# Reshaping a minibinder against archaeal ribosomal protein L6

The binder covered a patch of strands and loops on the archaeal 50S ribosomal protein L6, where exposed aromatic side chains lay among positively charged ones. The structures and outcomes described here are all computational predictions, untested by experiment.

Target sequence: MDSKILIPQGTNVEIINDMIKVKGKYGKVEKKFNSYDLQINANSKEVIISAKTDKKREKKLLNTYYSHINNMIKGANNKVLYKLKLVFSHFPVSLEVKGSELIIKNFLGEKAPRRAKILDGVTVKVTGKDLTVEGIDIEKTSQTAANIEQAGKIKNKDRRIFQDGIYVVEKDGKLIK

Starting binder, a 69-residue minibinder: NEENEKIIKKFREIIEIFGEILRILNEKIKLSKSGKIKEELKELRRKVFHAALALHDVYWEFLKEKEKQ

The two are predicted to dock like this:
Amino acid sequence: MDSKILIPQGTNVEIINDMIKVKGKYGKVEKKFNSYDLQINANSKEVIISAKTDKKREKKLLNTYYSHINNMIKGANNKVLYKLKLVFSHFPVSLEVKGSELIIKNFLGEKAPRRAKILDGVTVKVTGKDLTVEGIDIEKTSQTAANIEQAGKIKNKDRRIFQDGIYVVEKDGKLIK
Amino acid sequence: NEENEKIIKKFREIIEIFGEILRILNEKIKLSKSGKIKEELKELRRKVFHAALALHDVYWEFLKEKEKQ
Repeated sequence: MDSKILIPQGTNVEIINDMIKVKGKYGKVEKKFNSYDLQINANSKEVIISAKTDKKREKKLLNTYYSHINNMIKGANNKVLYKLKLVFSHFPVSLEVKGSELIIKNFLGEKAPRRAKILDGVTVKVTGKDLTVEGIDIEKTSQTAANIEQAGKIKNKDRRIFQDGIYVVEKDGKLIK
Repeated sequence: NEENEKIIKKFREIIEIFGEILRILNEKIKLSKSGKIKEELKELRRKVFHAALALHDVYWEFLKEKEKQ
């Protein structure tokens, strides 16, 4: 069984050994894959993902790679964008990007600041209580957003759901929460 | 001044109430056996959460104005 992914004009997809290489408007994205159960080929117009059998496990794996390759094509031609919002009740929090870290001061009144790693190639911008996290590498960009959300997590969750924290609220213009 | 402190206290109370509403919605979602009802509750939760964020935006702006005084 086969799935096909159309390659947008101006985008190149190459498959060399175990590597999928996508070049688009904003840069290159590369991913290593294991394809014992799948065959992945590309030409100038499309990427073709073929499964050897119609087993349920192989169909699920095929759908996973279909999503991965679509995301790589999207990421190479559009920057991935996450929007986050700061929430606090009693202790006003200040946010500052310093080098490869987001510094989160006065979270829950803590004296030591919390820090979130910003992965290479990812841009974090702070405007008041709003943050944007963007980049062409979806995995690094999503991980950076997750690092920020994790840094603002409160252990031993209690009765409060809308509590102090930094929440991912949008991805590429779509509301997530 | 004392009036500003009263307003701040009320914003904090509203933030806490939104948290309570969201907790109740989360419980209903977890206990729901119908996929359709569960999705409807998730949509309501999303709307309530974003209403809370909008309220927090106003609270933030109030705090920033107070900081200038």

Two binder helices formed the interface. Helix 1 reached the target's S89, H90, I161 and F162. Helix 2 ran from the target's K177, past F162 and K85, to F88 and K129. Each variant was made from the best design so far, called the current lead, and compared with it. All substitutions were in the binder.

## 1. H50→Q + W60→Y

The H50→Q + W60→Y variant was predicted to bind more avidly than the starting design. Both positions lay on helix 2. Q50 touched the target's L175, as histidine had, and Y60 took over the tryptophan's place against the target's F88, G128 and K129. A smaller, more polar ring may have suited this partly charged site, but the unchanged contacts did not explain the gain or show which substitution produced it. Both were carried forward.

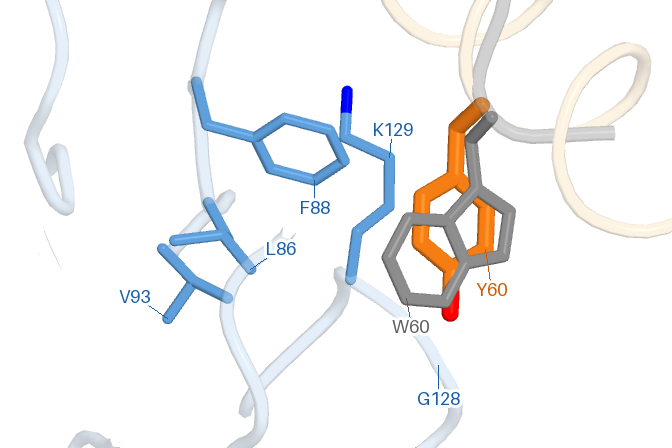
W60→Y near the target's F88, G128 and K129, with the old side chain gray, the new one orange and target residues blue. In every panel, a dashed line is a polar contact in that particular model; the discussion ignores those that don't recur across predictions.

## 2. L22→T

With L22→T engineered into helix 1, the target was expected to find the binder a tighter partner. Leucine had rested against the target's I161 and F162. Threonine kept the I161 contact and formed a hydrogen bond to the F162 backbone, suggesting that a small polar residue could use a loop backbone that leucine could only cover.

Nearby, the binder's R23 reached the target's I161, N26 hydrogen-bonded to D158, and R45 met R160, although the binder's L53 lost touch with V169. This variant became the current lead.

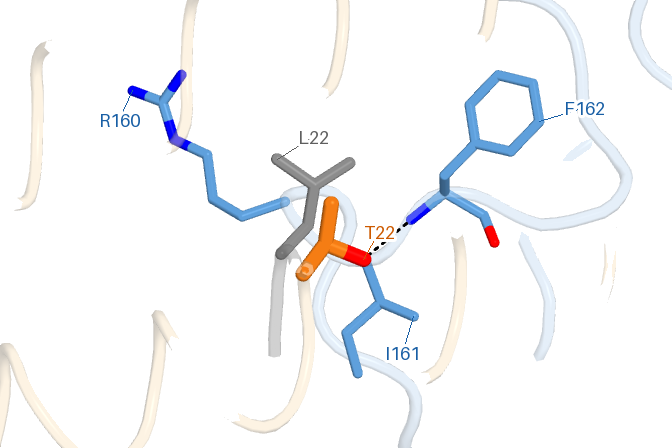
L22→T beside the target's R160, I161 and F162.

## 3. Y59→N

The Y59→N variant, built from the current lead, was by prediction much the weaker binder. On helix 2, Y59 had lain against the target's F88 and S89 and hydrogen-bonded to the S89 backbone. With asparagine, the binder could not be placed reliably on the target. Asparagine can form hydrogen bonds too, but it probably lacked the reach and broad surface needed to cover F88. Y59 stayed.

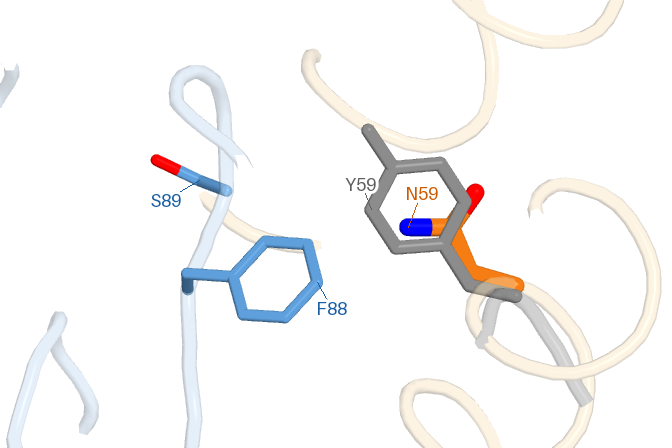
Y59→N overlaid on the earlier design's pose, with the target's F88 and S89.

## 4. F18→Y + D57→Q

The F18→Y + D57→Q variant was predicted to bind less avidly than the current lead. Position 18, on helix 1, only grazed the target's F162 with either ring. On helix 2, D57 had formed salt bridges with the target's K85 and K129, whereas neutral glutamine merely brushed K129 and D130.

Removing the charge ended a possible repulsion from the target's D130, but it also gave up the salt bridges. That trade was the likelier cause of the decline, though the pair was not separated. Neither substitution was kept.

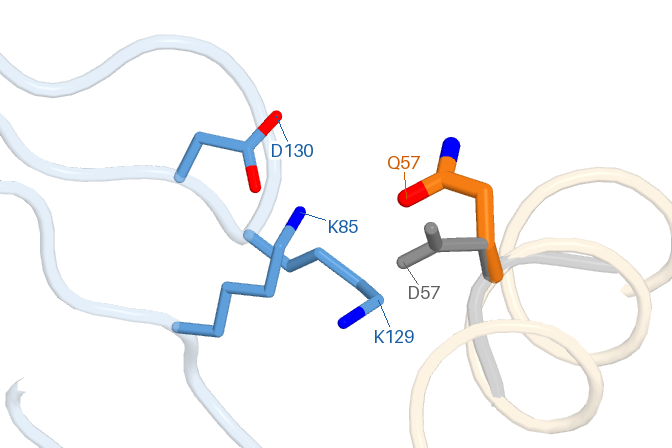
D57→Q near the target's K85, K129 and D130.

## 5. R45→I + F49→L

Introducing R45→I + F49→L into helix 2 made the binder a looser partner in the model. Isoleucine preserved contact with the target's R160 without placing a positive charge beside it. Leucine still met the target's R160 and F162, but no longer reached Y167 and K177 as phenylalanine had.

The binder's N26 gained a hydrogen bond to R160, while its R12 lost contacts with S89 and H90, and its Y59 left F88. Lost aromatic coverage may have outweighed any electrostatic relief. The current lead was unchanged.

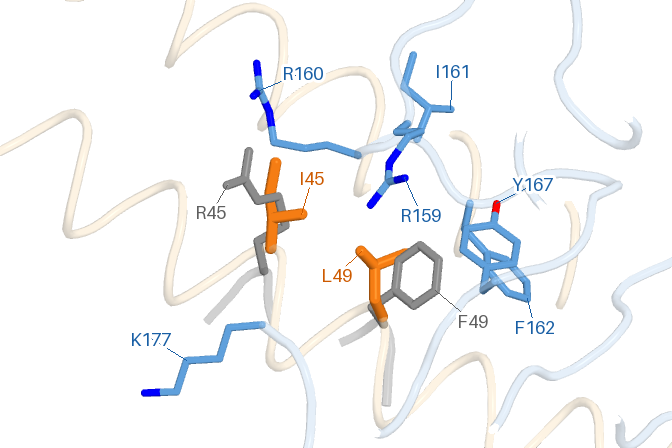
R45→I + F49→L among the target's R160, F162, Y167 and K177.

## 6. R23→E + F49→W

The R23→E + F49→W variant was derived from the current lead and was computed to be the stronger binder. On helix 1, E23 touched the target's I161 as arginine had. On helix 2, W49 retained the phenylalanine's contacts with the target's R160, F162, Y167 and K177, and added I161 and a hydrogen bond to the R160 backbone.

Tryptophan offers both a wider ring system and an NH donor, which plausibly suited this site. Glutamate may also have helped near a positively charged loop, so neither could take sole credit. Both entered the current lead.

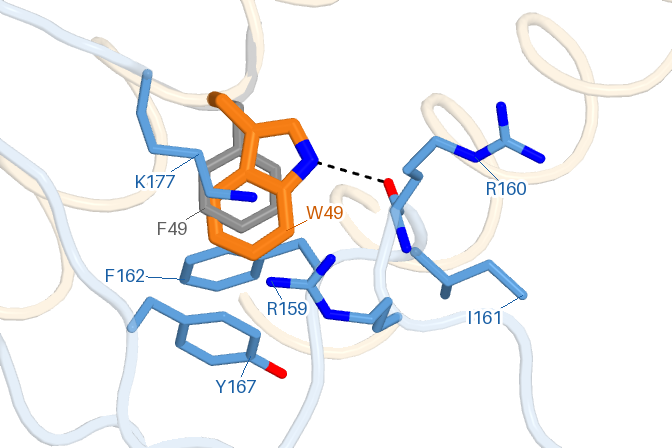
F49→W among the target's R160, I161, F162, Y167 and K177.

## 7. F18→I + L53→V

The F18→I + L53→V variant was expected to bind less avidly than the current lead. Position 18 now lay against the target's F162, and isoleucine maintained that contact. On helix 2, L53 had spanned the target's K85 and F162, but the shorter valine reached only K85. That gap may explain the loss, and both new residues are also β-branched, a shape that helices tend to disfavor. The pair was dropped.

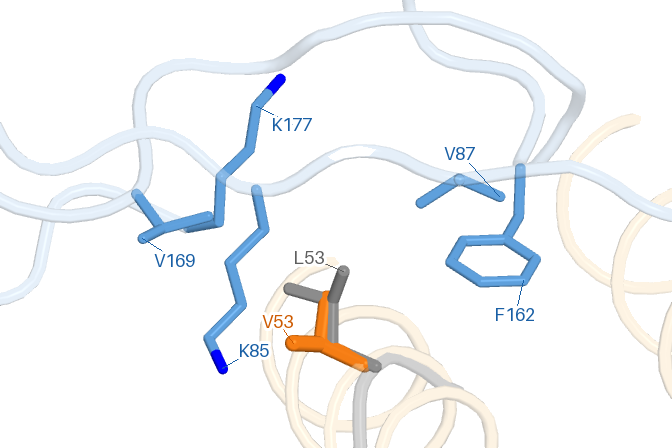
L53→V near the target's K85, V87 and F162.

## 8. L53→Y

With L53→Y in place, the target was predicted to find the binder a far looser partner. No dependable arrangement of the complex emerged. Leucine had fitted against the target's K85 and F162 in the middle of the interface, where a long, rigid ring with a hydroxyl probably had too little room. L53 was retained.

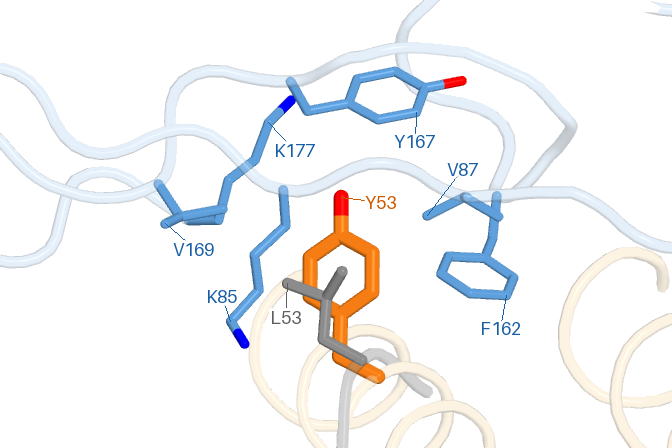
L53→Y overlaid on the earlier design's pose, with the target's K85, V87 and F162.

## 9. E23→M + A52→L

Made from the current lead, the E23→M + A52→L variant was modelled as much the weaker binder. The binder shifted on the target. Position 23 moved from the target's I161 to F162, while position 52, on helix 2, left F162 and only skimmed Q163.

The binder's I15 traded F162 for Q163 and its E16 found S89, but the hydrogen bonds from T22 and N26 disappeared. Alanine had sat directly against F162, so leucine may have pushed the helix away, although methionine could have contributed. Neither was kept.

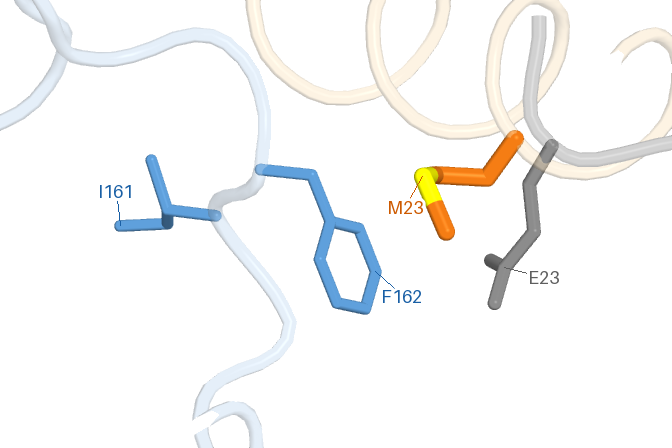
E23→M beside the target's I161 and F162.

## 10. Y60→K

The Y60→K variant was predicted to bind far less avidly than the current lead, and its position on the target was uncertain. Y60 had covered the target's F88, G128 and K129. Lysine removed the flat surface that both tyrosine and tryptophan had supplied, and would have brought a positive charge close to K129. Either effect could have been costly, and Y60 stayed.

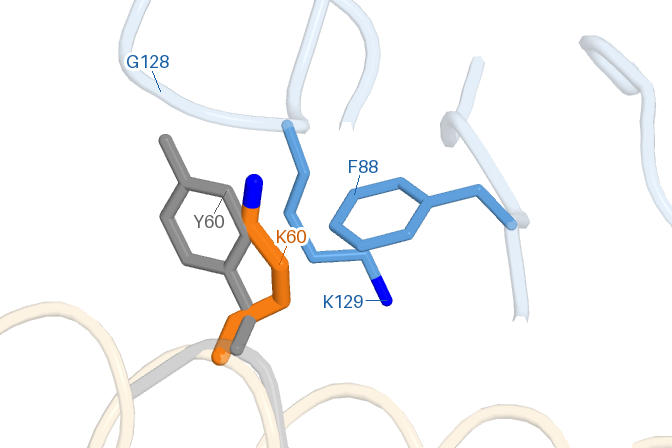
Y60→K overlaid on the earlier design's pose, with the target's F88, G128 and K129.

## 11. R45→P + Y60→Q

Engineering R45→P + Y60→Q into the binder gave a much looser predicted partner, with no trustworthy binding geometry. Proline removed the like charge near the target's R160, but it lacks a backbone NH and may have distorted helix 2. Glutamine, like lysine before it, offered no ring to the target's F88. The result fitted a need for an aromatic residue at position 60, though proline alone might have accounted for it. Both were discarded.

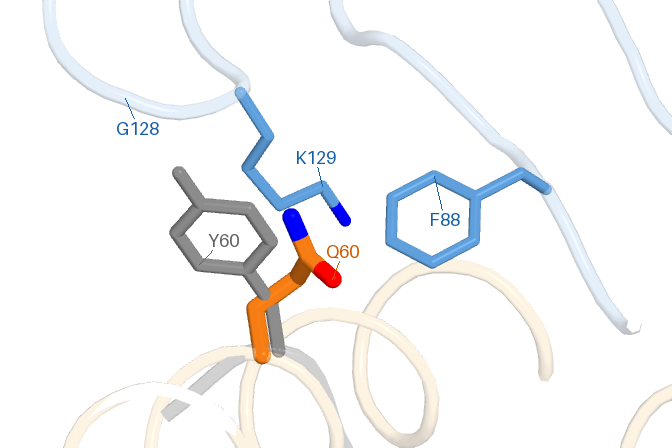
Y60→Q overlaid on the earlier design's pose, with the target's F88, G128 and K129.

## 12. D57→L + L63→V

The D57→L + L63→V variant, built from the current lead, was computed to be by far the weaker binder. The model could not settle on how it docked. Leucine could not replace the salt bridges from D57 to the target's K85 and K129, and valine shortened a helix 2 side chain that had touched the target's F88. As in variant 4, losing the aspartate accompanied a decline, but again a second substitution shared the blame. The current lead stood.

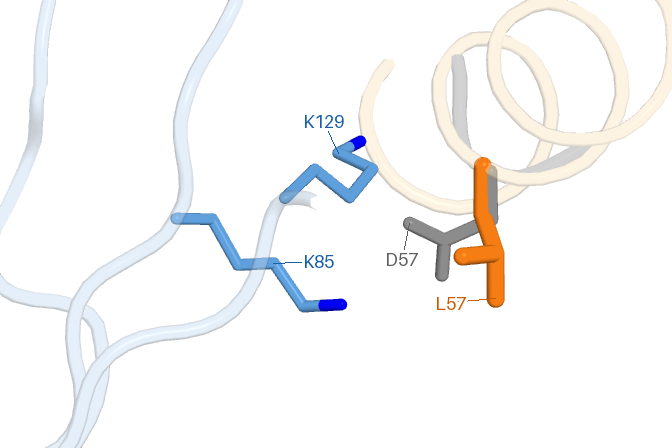
D57→L overlaid on the earlier design's pose, with the target's K85 and K129.

## 13. Y59→F

The Y59→F variant was expected to bind about as well as the current lead. Phenylalanine kept the contact with the target's F88 and lost the hydrogen bond to the S89 backbone. Set beside Y59→N, this suggested that the ring mattered and the hydroxyl contributed little. With no clear gain, tyrosine was kept.

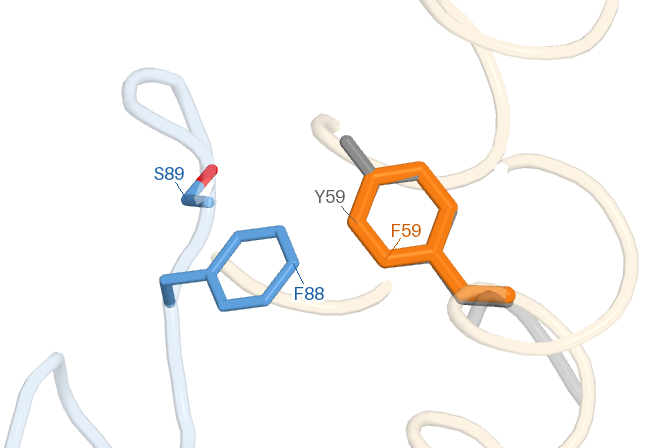
Y59→F beside the target's F88 and S89.

## 14. R12→L + E23→I

With R12→L + E23→I in helix 1, the target was expected to find the binder a much looser partner. No convincing complex was obtained. R12 had hydrogen-bonded to the target's S89 backbone and leaned on H90, while E23 had touched I161. Leucine's side chain could not supply that hydrogen bond, and isoleucine removed a negative charge near a basic loop. Either loss may have mattered, and neither substitution was adopted.

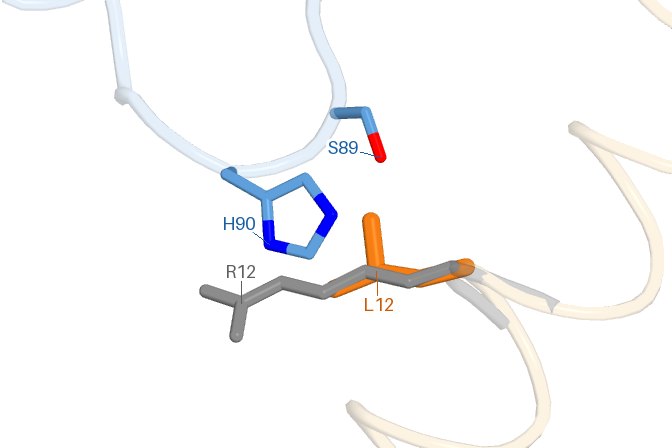
R12→L overlaid on the earlier design's pose, with the target's S89 and H90.

## 15. H56→E + Y60→W

The H56→E + Y60→W variant came from the current lead and was predicted to be much the weaker binder, with no well-defined placement. On helix 2, H56 had nestled against the target's V87, F88 and K129, hydrogen-bonding to K129 and the F88 backbone.

Tryptophan had already covered the target's F88, G128 and K129 in the starting design, so suspicion fell mainly on glutamate. Although its charge might suit K129, it probably could not reproduce the fit and hydrogen bonding of the histidine ring. The pair was set aside.

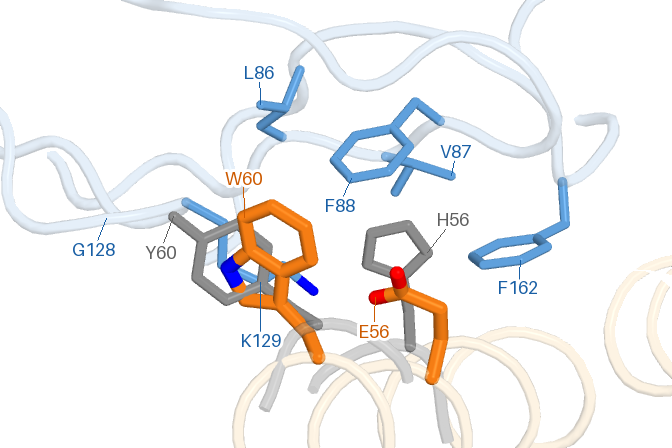
H56→E + Y60→W overlaid on the earlier design's pose, with the target's V87, F88, G128 and K129.

## 16. L53→F + H56→L

The L53→F + H56→L variant was modelled as binding far less avidly than the current lead. F53 kept the target's F162 but lost K85. L56 also turned up against F162, having given up the histidine's contacts with V87, F88 and K129. The binder's N26 lost its hydrogen bond to D158, and its Y59 left F88.

Extra bulk at position 53 and lost hydrogen bonding at position 56 were both plausible causes, consistent with variants 8 and 15. Neither substitution was kept.

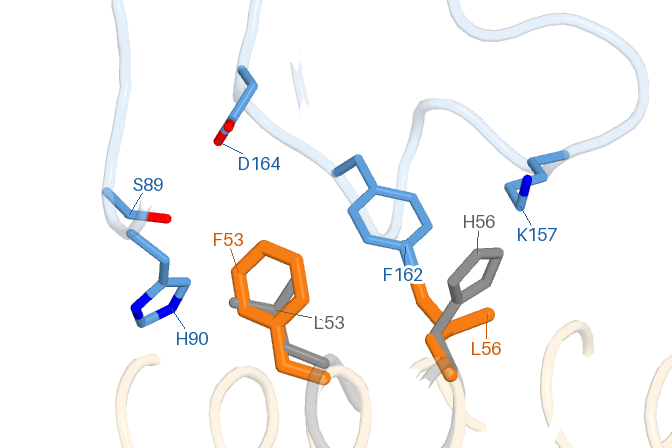
L53→F + H56→L with the earlier binder overlaid on the new pose, near the target's S89, H90 and F162.

## The resulting design

The best design overall was variant 6, which had accumulated L22→T + R23→E + F49→W + H50→Q + W60→Y. It was predicted to bind far more strongly than the starting design, through a confidently modelled interface. In this complex, the binder's Q50 hydrogen-bonded to the backbone of the target's K177.

Final sequence: NEENEKIIKKFREIIEIFGEITEILNEKIKLSKSGKIKEELKELRRKVWQAALALHDVYYEFLKEKEKQ

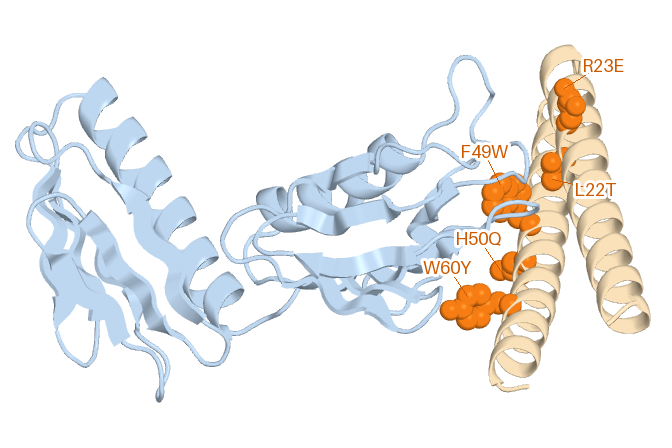
The whole final complex, with the target pale blue, the binder pale orange and the side chains that differ from the start as orange spheres.

## What this target wants from a binder

The predictions favored a binder that enclosed two target phenylalanines. Around F88, they favored aromatic residues at binder positions 59 and 60, with either tyrosine or phenylalanine serving at 59. Around F162, they favored a large ring at 49, a small residue at 52 and leucine at 53.

Polar contacts in the preferred design came from T22 and W49 to the backbone of the target's R160–F162 loop, R12 to the S89 backbone, H56 to F88 and K129, and D57 to K85 and K129. The evidence was most direct at binder positions 22, 53, 59 and 60, which were each changed alone. The other preferences rested on paired substitutions.

The predictions argued against removing the rings at 59 or 60, making 53 larger or smaller, crowding 52, introducing proline into helix 2, and exchanging R12, H56 or D57 for side chains unable to make the same polar contacts.